Q: The target is a head-closure protein from unclassified Caudoviricetes: MEVFKATKKPVTIEAIRFVETSRTQRKFGVSIEHNGMEVARFIGKPTRFPTVPDGTPQGKIVAVIETLEGDMHAELGDYIIKGVQGEFYPCKPEIFNATYNIHE

The starting nanobody, numbered sequentially along its chain, is: QVKLEESGGGLVQAGGSLRLSCAASGSISSINFMGWFRQAPGKEREFVADISIPGGSKYYADSVKGRFTIYRDNYKNTVYLQMNSLKPEDTAVYYCNAYVSREGKFYWGQGTQVTVSS

Co-folded model of the target and the binder:
């Protein structure tokens, strides 16, 4: 069995970027709002946006993406992609920009 | 905290109509969107429609566009879902929800059953 080269067939996918929409200074920190409602509409299912531990006292906000392999997290700034089979998964912006062209 | 009470579900023949209502109480000034998700037997809860509270922008799932209309009572914290041309595949428990952007959270009602017979 030999290693072989292949080129992936081009496909068009749908995606949304999970983004901060505003932030408000509070007495004991910063309150961050995001486009979670638009993300939930895109996924079409109830979607949670918990703060999870990240080694800091504040933690980080994530969108929880349910997959067949278990839950994955999209961080603020990540893309959420609807794959060709209708599956949803997160993608780092650096990887998304390297692998996709956004249609206008 | 937000509390939601749905009403208007029931049994209807295919092609018929129903109107769902959802009344919000509690911390209602914090609500940014109100709407519905639905859950058919053996399936996951899915988005149906919502409306923005400050602006009144309406959003629909593709499966209900042109048949369902969401609207808000300007004098109450109540949102309605007019469901026309109902199909058996619309059979589900319909859950009202309210989204609070400041919290990044959905609040849910108890659900109301809609059953569409052929």
């Amino acid at each position: 069995m030999e290693v072989f080269k292949a080129t992936k067939k081009p496909v068009t996918i749908e995606a949304i970027r999970f983004v901060e929409t505003s932030r408000t200074q509070r007495k004991f920190g910063v309150s961050i709002e995001h486009n979670g409602m638009e993300v939930a509409r895109f996924i079409g299912k109830p979607t949670r946006f918990p703060t999870v531990p990240d080694g800091t006292p504040q933690g980080k906000i994530v969108a929880v993406i349910e997959t067949l392999e278990g839950d994955m997290h999209a961080e603020l700034g990540d893309y959420i992609i609807k794959g060709v089979q209708g599956e949803f998964y997160p993608c780092k912006p650096e990887i998304f920009n390297a692998t996709y062209n956004i249609h206008e | 905290q937000v509390k939601l009470e749905e009403s208007g579900g029931g049994l209807v023949q295919a092609g018929g109509s129903l109107r769902l209502s959802c009344a919000a109480s509690g911390s209602i000034s914090s609500i940014n969107f109100m709407g519905w998700f639905r859950q058919a037997p053996g399936k996951e809860r899915e988005f149906v429609a919502d409306i923005s509270i400050p602006g009144g922008s309406k959003y629909y799932a593709d499966s209900v566009k042109g048949r369902f209309t969401i609207y808000r009572d300007n004098y109450k914290n109540t949102v309605y879902l007019q469901m026309n041309s109902l199909k058996p595949e619309d059979t589900a428990v319909y859950y009202c929800n309210a989204y609070v952007s400041r919290e990044g959270k959905f609040y849910w009602g108890q659900g109301t059953q809609v059953t569409v017979s052929s």

A: The structures here are computed, so every effect on binding is a prediction, not a measurement.

Q: Is the F33I/F106L mutant a stronger binder?

A: No, it is predicted to be far weaker. In the starting binder, F33 in CDR1 and F106 in CDR3 both rest against the target's helical M37, and F106 also reaches A40. With smaller aliphatic side chains in their place, no reliable binding pose emerges. Losing ring surface around the methionine may be responsible, though the two replacements cannot be separated.

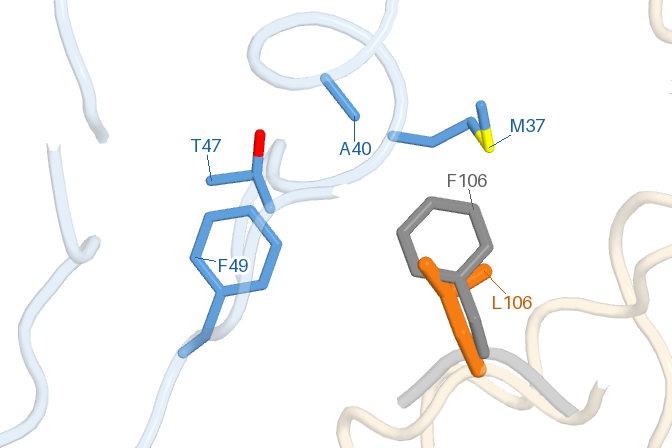
F106L overlaid on the earlier pose near target M37, A40, T47 and F49, with the old side chain gray, the new one orange and target residues blue. These views use one predicted model apiece and draw its polar contacts as dashes; a bond that most other predictions lack is treated as absent in the text.

Q: After F33H, how well does this binder bind?

A: Probably better than before. Histidine keeps the contact with target M37 and adds a hydrogen bond to target R41, while the binder's D50 now also touches M37. A flat ring with polar atoms seems to suit a spot between methionine and arginine. This mutant becomes the baseline.

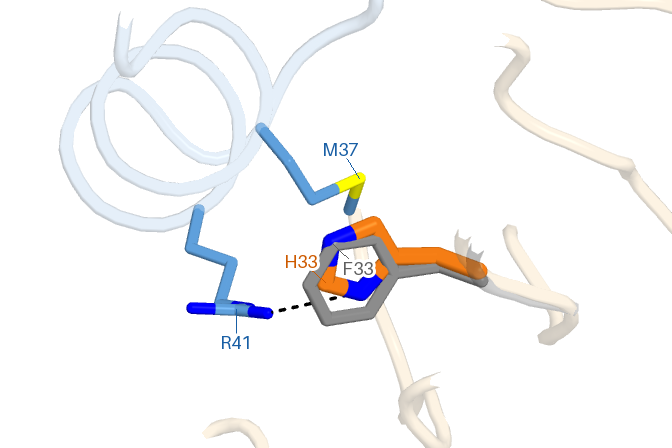
F33H beside target M37 and R41.

Q: What does H33Q do to binding?

A: It sharply weakens predicted binding. Where histidine meets target M37 and R41, glutamine leaves the complex without a dependable pose. Glutamine can also form hydrogen bonds, so the ring's shape and rigidity probably matter. H33 stays.

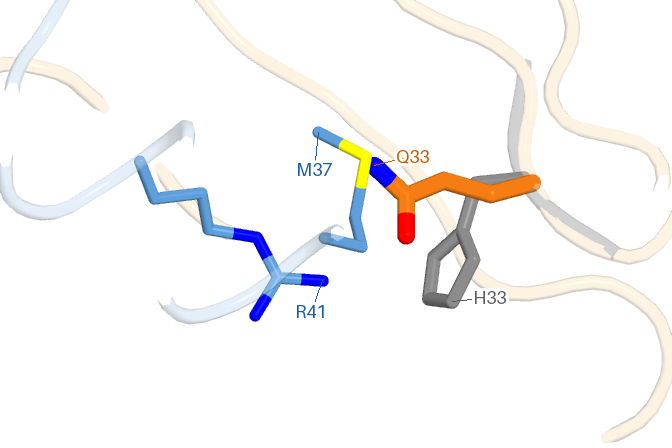
H33Q overlaid on the earlier pose, with target M37 and R41.

Q: I'm deciding whether to order S101R/R102I. Does it bind better or worse than the baseline?

A: Worse; predicted binding drops. In CDR3, S101 only grazes the target's strand residue E33, whereas R101 forms a salt bridge with it. I102 removes a positive charge near target R26 and just brushes R26, S31 and E33. Both changes look electrostatically helpful, so the contacts don't explain the loss.

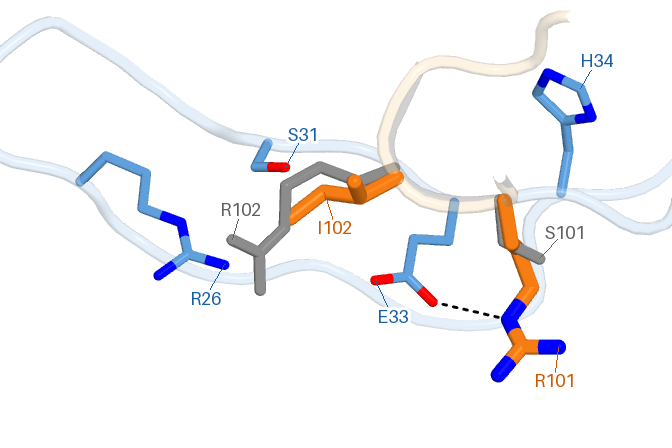
S101R/R102I near target R26, S31, E33 and H34.

Q: Is the Y99W/F106M mutant a stronger binder?

A: Yes, it is predicted to be stronger. Y99 in CDR3 lies against target G36 and M37, and the larger tryptophan extends that coverage to H34 and F49. M106 keeps target M37 but gives up A40, and the binder's D50 loses its M37 contact. The broader aromatic packing plausibly outweighs those losses, although neither replacement is tested alone. Both join H33 in the baseline.

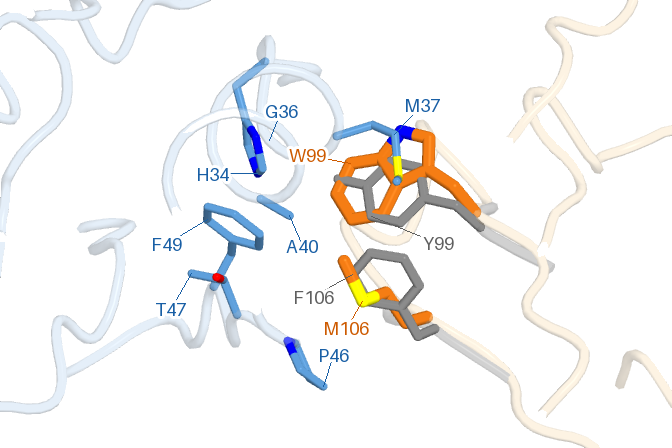
Y99W/F106M among target H34, G36, M37, A40, P46, T47 and F49.

Q: After D50E/G104L, how well does this binder bind?

A: Probably far less well than before. D50 in CDR2 forms a salt bridge with target R41, and G104 in CDR3 skims target H34 and F49. The mutant has no convincing pose. Glutamate keeps the charge but may be too long, or leucine may disturb the loop; either could account for it.

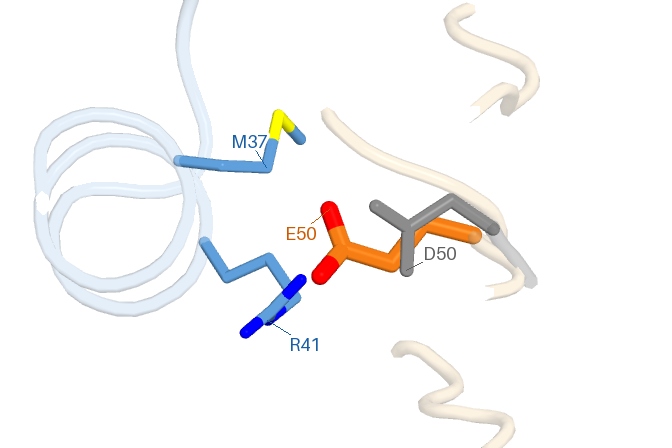
D50E overlaid on the earlier pose, with target M37 and R41.

Q: What does D50K/Y59Q do to binding?

A: It greatly weakens binding in the prediction, and the pose becomes unreliable. Both CDR2 residues engage target R41 in the baseline, D50 through its salt bridge and Y59 by lying against it. Lysine would put a like charge beside the arginine, and glutamine removes the ring. Both are plausible costs, and their shares are unknown.

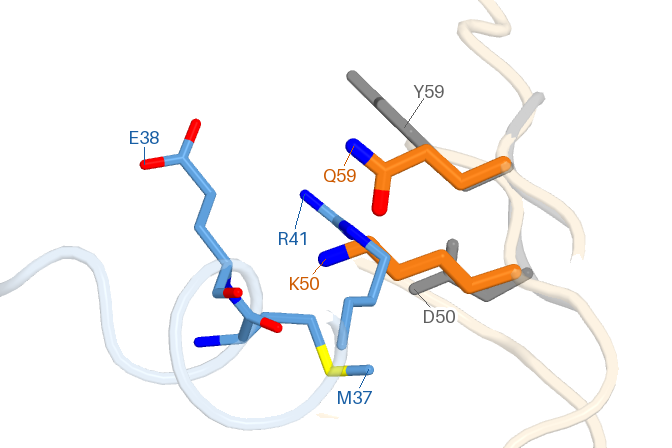
D50K/Y59Q overlaid on the earlier pose, with target M37, E38 and R41.

Q: Would R102Y/G104L bind better or worse than the baseline?

A: Much worse, by prediction. R102 touches target R26 despite their like charges, while Y102 makes only glancing contact with R26, S31 and E33. L104 presses against target H34 and I61, where glycine hardly meets the surface. The new packing does not explain the drop, but both mutants so far that replace G104 fare badly, hinting that the loop needs glycine.

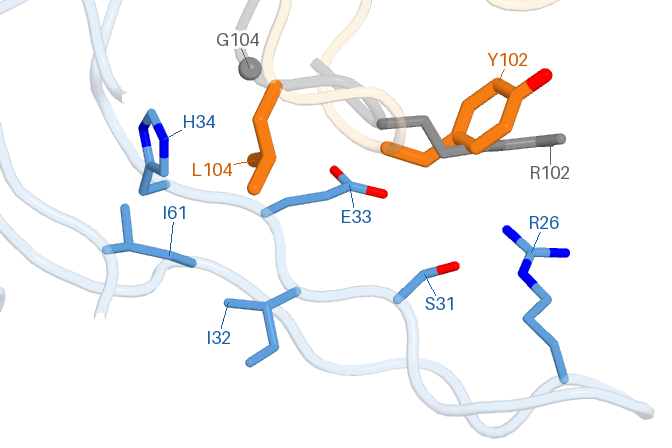
R102Y/G104L near target R26, S31, I32, E33, H34 and I61.

Q: Is the K105R mutant a stronger binder?

A: No, it is expected to bind about as well. Neither side chain at this CDR3 position makes lasting contact with the target, and the charge is unchanged. The baseline keeps K105.

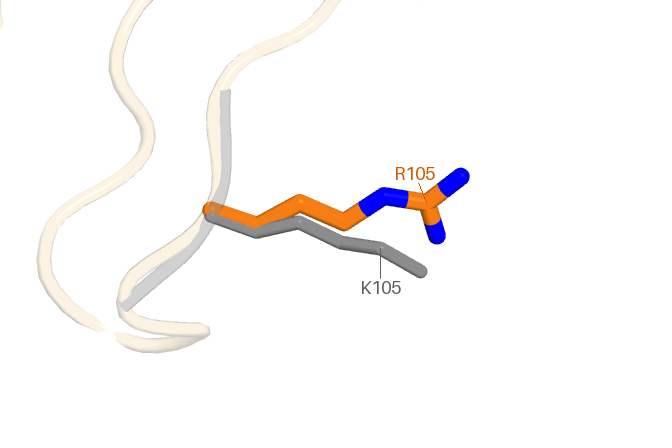
K105R, with no target residue close enough to be drawn.

Q: After W99V, how well does this binder bind?

A: Probably far less well than before. W99 spans target H34, G36, M37 and F49, and with valine no trustworthy pose remains. A short, branched side chain presumably cannot cover that patch. Since tyrosine also supports a pose, this position appears to need a large aromatic ring.

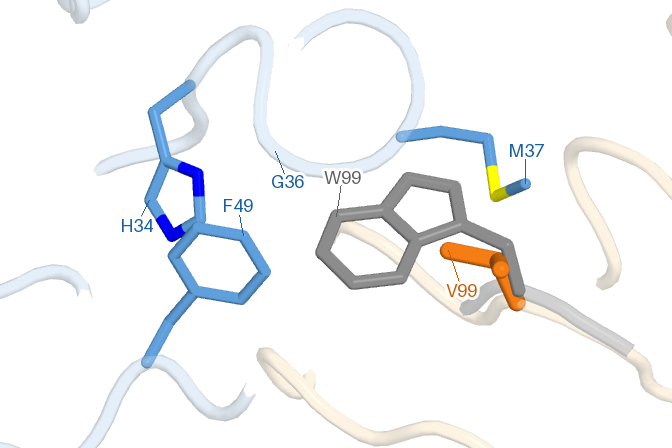
W99V overlaid on the earlier pose, with target H34, G36, M37 and F49.

Q: What does P54S/N97M do to binding?

A: It strengthens predicted binding. At the base of CDR3, N97 scarcely reaches target M37, while methionine settles against it, and the binder's D50 regains its M37 contact. Position 54 in CDR2 has no persistent target contact as proline or serine. Fuller hydrophobic packing around M37 is the likelier explanation, but S54 could help through loop shape. Both replacements enter the baseline.

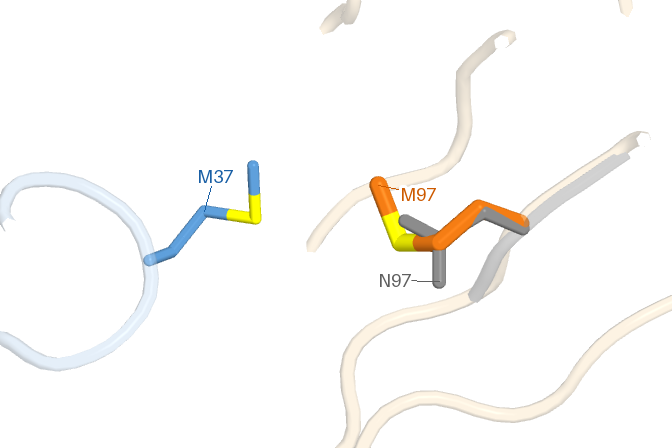
N97M beside target M37.

Q: If I order H33T/M97Q, should I expect better or worse binding than the baseline?

A: Worse; computed binding drops. T33 only brushes target M37 and R41, where histidine sits against M37. Q97 still touches M37, but with a polar amide, and the binder's D50 loses that contact. In the framework, F37 gains target M37, while E44 moves away from target E66, touches T67 and hydrogen-bonds to the L68 backbone. These gains apparently fail to offset a poorer fit around the methionine.

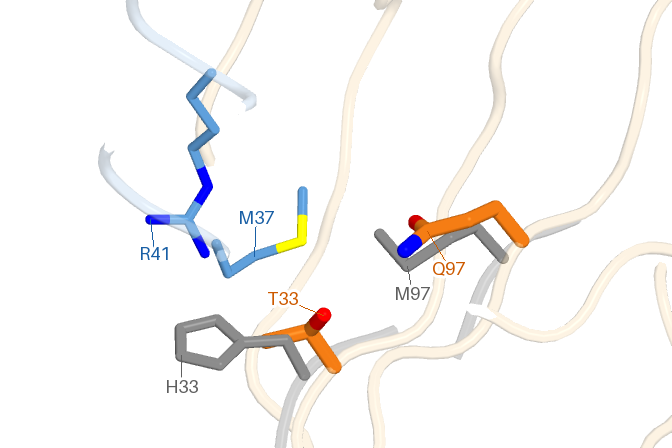
H33T/M97Q beside target M37 and R41.

Q: Is the M97L/G104L mutant a stronger binder?

A: No, it is modelled as weaker. L104 gains packing with target H34, F49 and I61, the binder's F47 reaches M37, and S101 hydrogen-bonds to the H34 backbone. However, L97 and M106 both lose hold of target M37, and W99 loses H34. This suggests that CDR3 shifts and trades away more useful contacts, though either replacement could cause that.

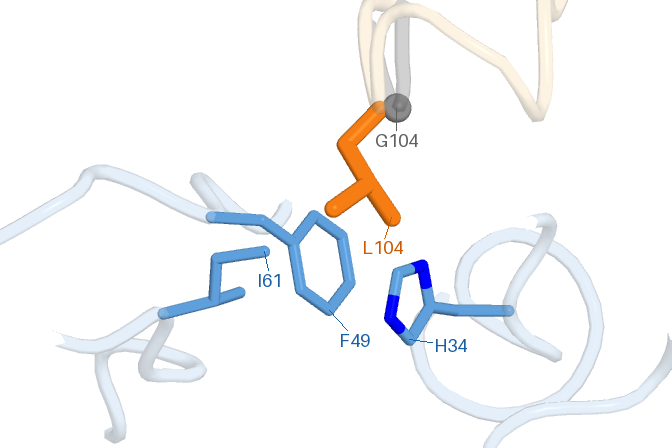
G104L near target H34, F49 and I61.

Q: After Y59D, how well does this binder bind?

A: Probably less well than before. Aspartate keeps contact with target R41 and adds a salt bridge, yet tyrosine is favored. The binder's D50 already pairs with that arginine, so another acid may offer less than a ring lying against it.

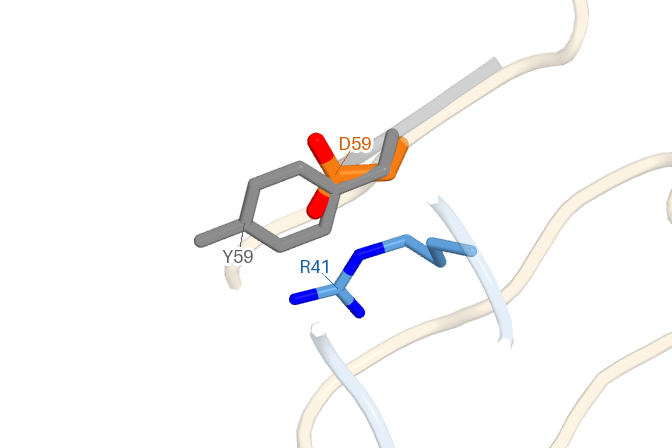
Y59D beside target R41.

Q: What does S101Y do to binding?

A: It weakens predicted binding. In this baseline serine already touches target E33, and tyrosine does the same without gaining a partner. The contacts give no clear cause, but the loss with S101R/R102I is also consistent with a preference for something small here.

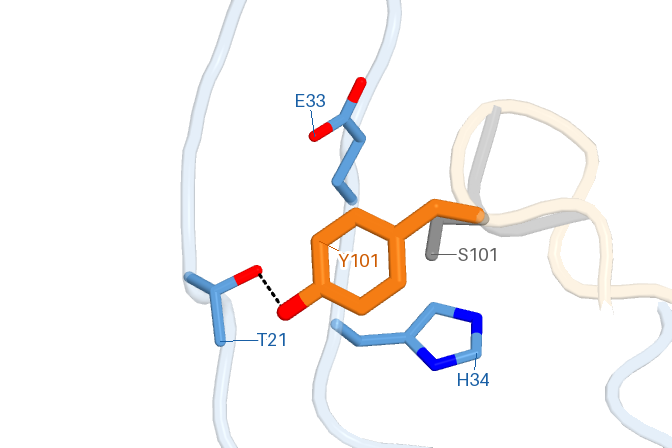
S101Y near target T21, E33 and H34.

Q: Does G104I bind better or worse than the baseline?

A: Far worse, according to the prediction. Isoleucine packs against target H34 and F49, which glycine only skims, so lost contact at this position is not the explanation. With just one replacement, the cost belongs to position 104. Together with the G104L mutants, this suggests that CDR3 needs glycine's backbone freedom or lack of bulk.

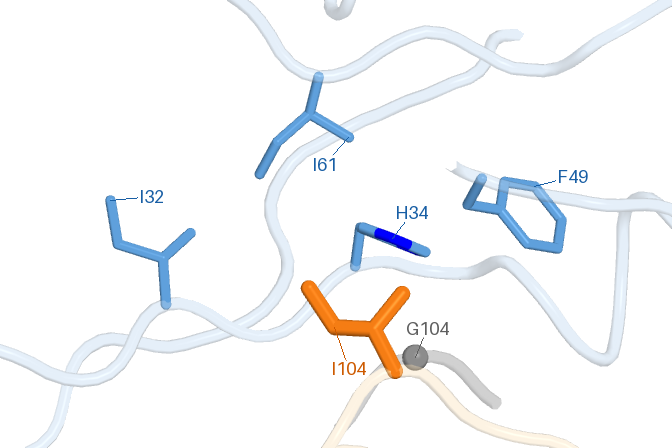
G104I near target I32, H34, F49 and I61.

Q: Which design is best overall?

A: The one carrying F33H/P54S/N97M/Y99W/F106M. It is predicted to bind far better than the start, and its modelled interface is confident.

Its sequence is: QVKLEESGGGLVQAGGSLRLSCAASGSISSINHMGWFRQAPGKEREFVADISISGGSKYYADSVKGRFTIYRDNYKNTVYLQMNSLKPEDTAVYYCMAWVSREGKMYWGQGTQVTVSS

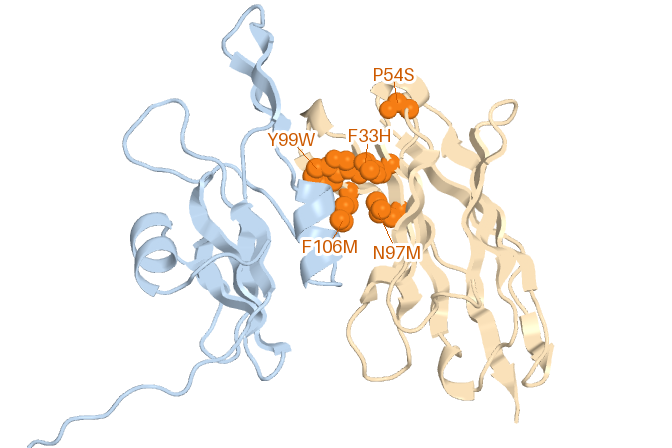
The final complex, with the target pale blue, the binder pale orange and the side chains that differ from the start as orange spheres.

Q: What does this target want from a binder?

A: The predictions favor close packing around the target's helical M37, supplied by the binder's H33, M97, W99 and M106. Position 99 does best with a large aromatic that also reaches target H34 and F49. Position 33 favors a ring, preferably histidine, although its hydrogen bond to R41 does not persist in the final model. Methionine appears to suit position 97. Target R41 is best served by aspartate at binder position 50 and tyrosine at 59.

The framework holds the target's adjoining loop. Binder F47 lies against R41 and makes a backbone hydrogen bond to G44, E44 forms a salt bridge with K45, and F37, R45 and W108 gather around P46. These positions are never varied, so their preferences are untested.

The predictions argue against removing the rings at binder positions 33, 59 and 99, or putting bulky residues in place of G104 and S101. A lysine facing target R41 also looks unfavorable. An extra salt bridge or hydrophobic contact is not enough by itself, since several mutants gain one and are still predicted to bind less well.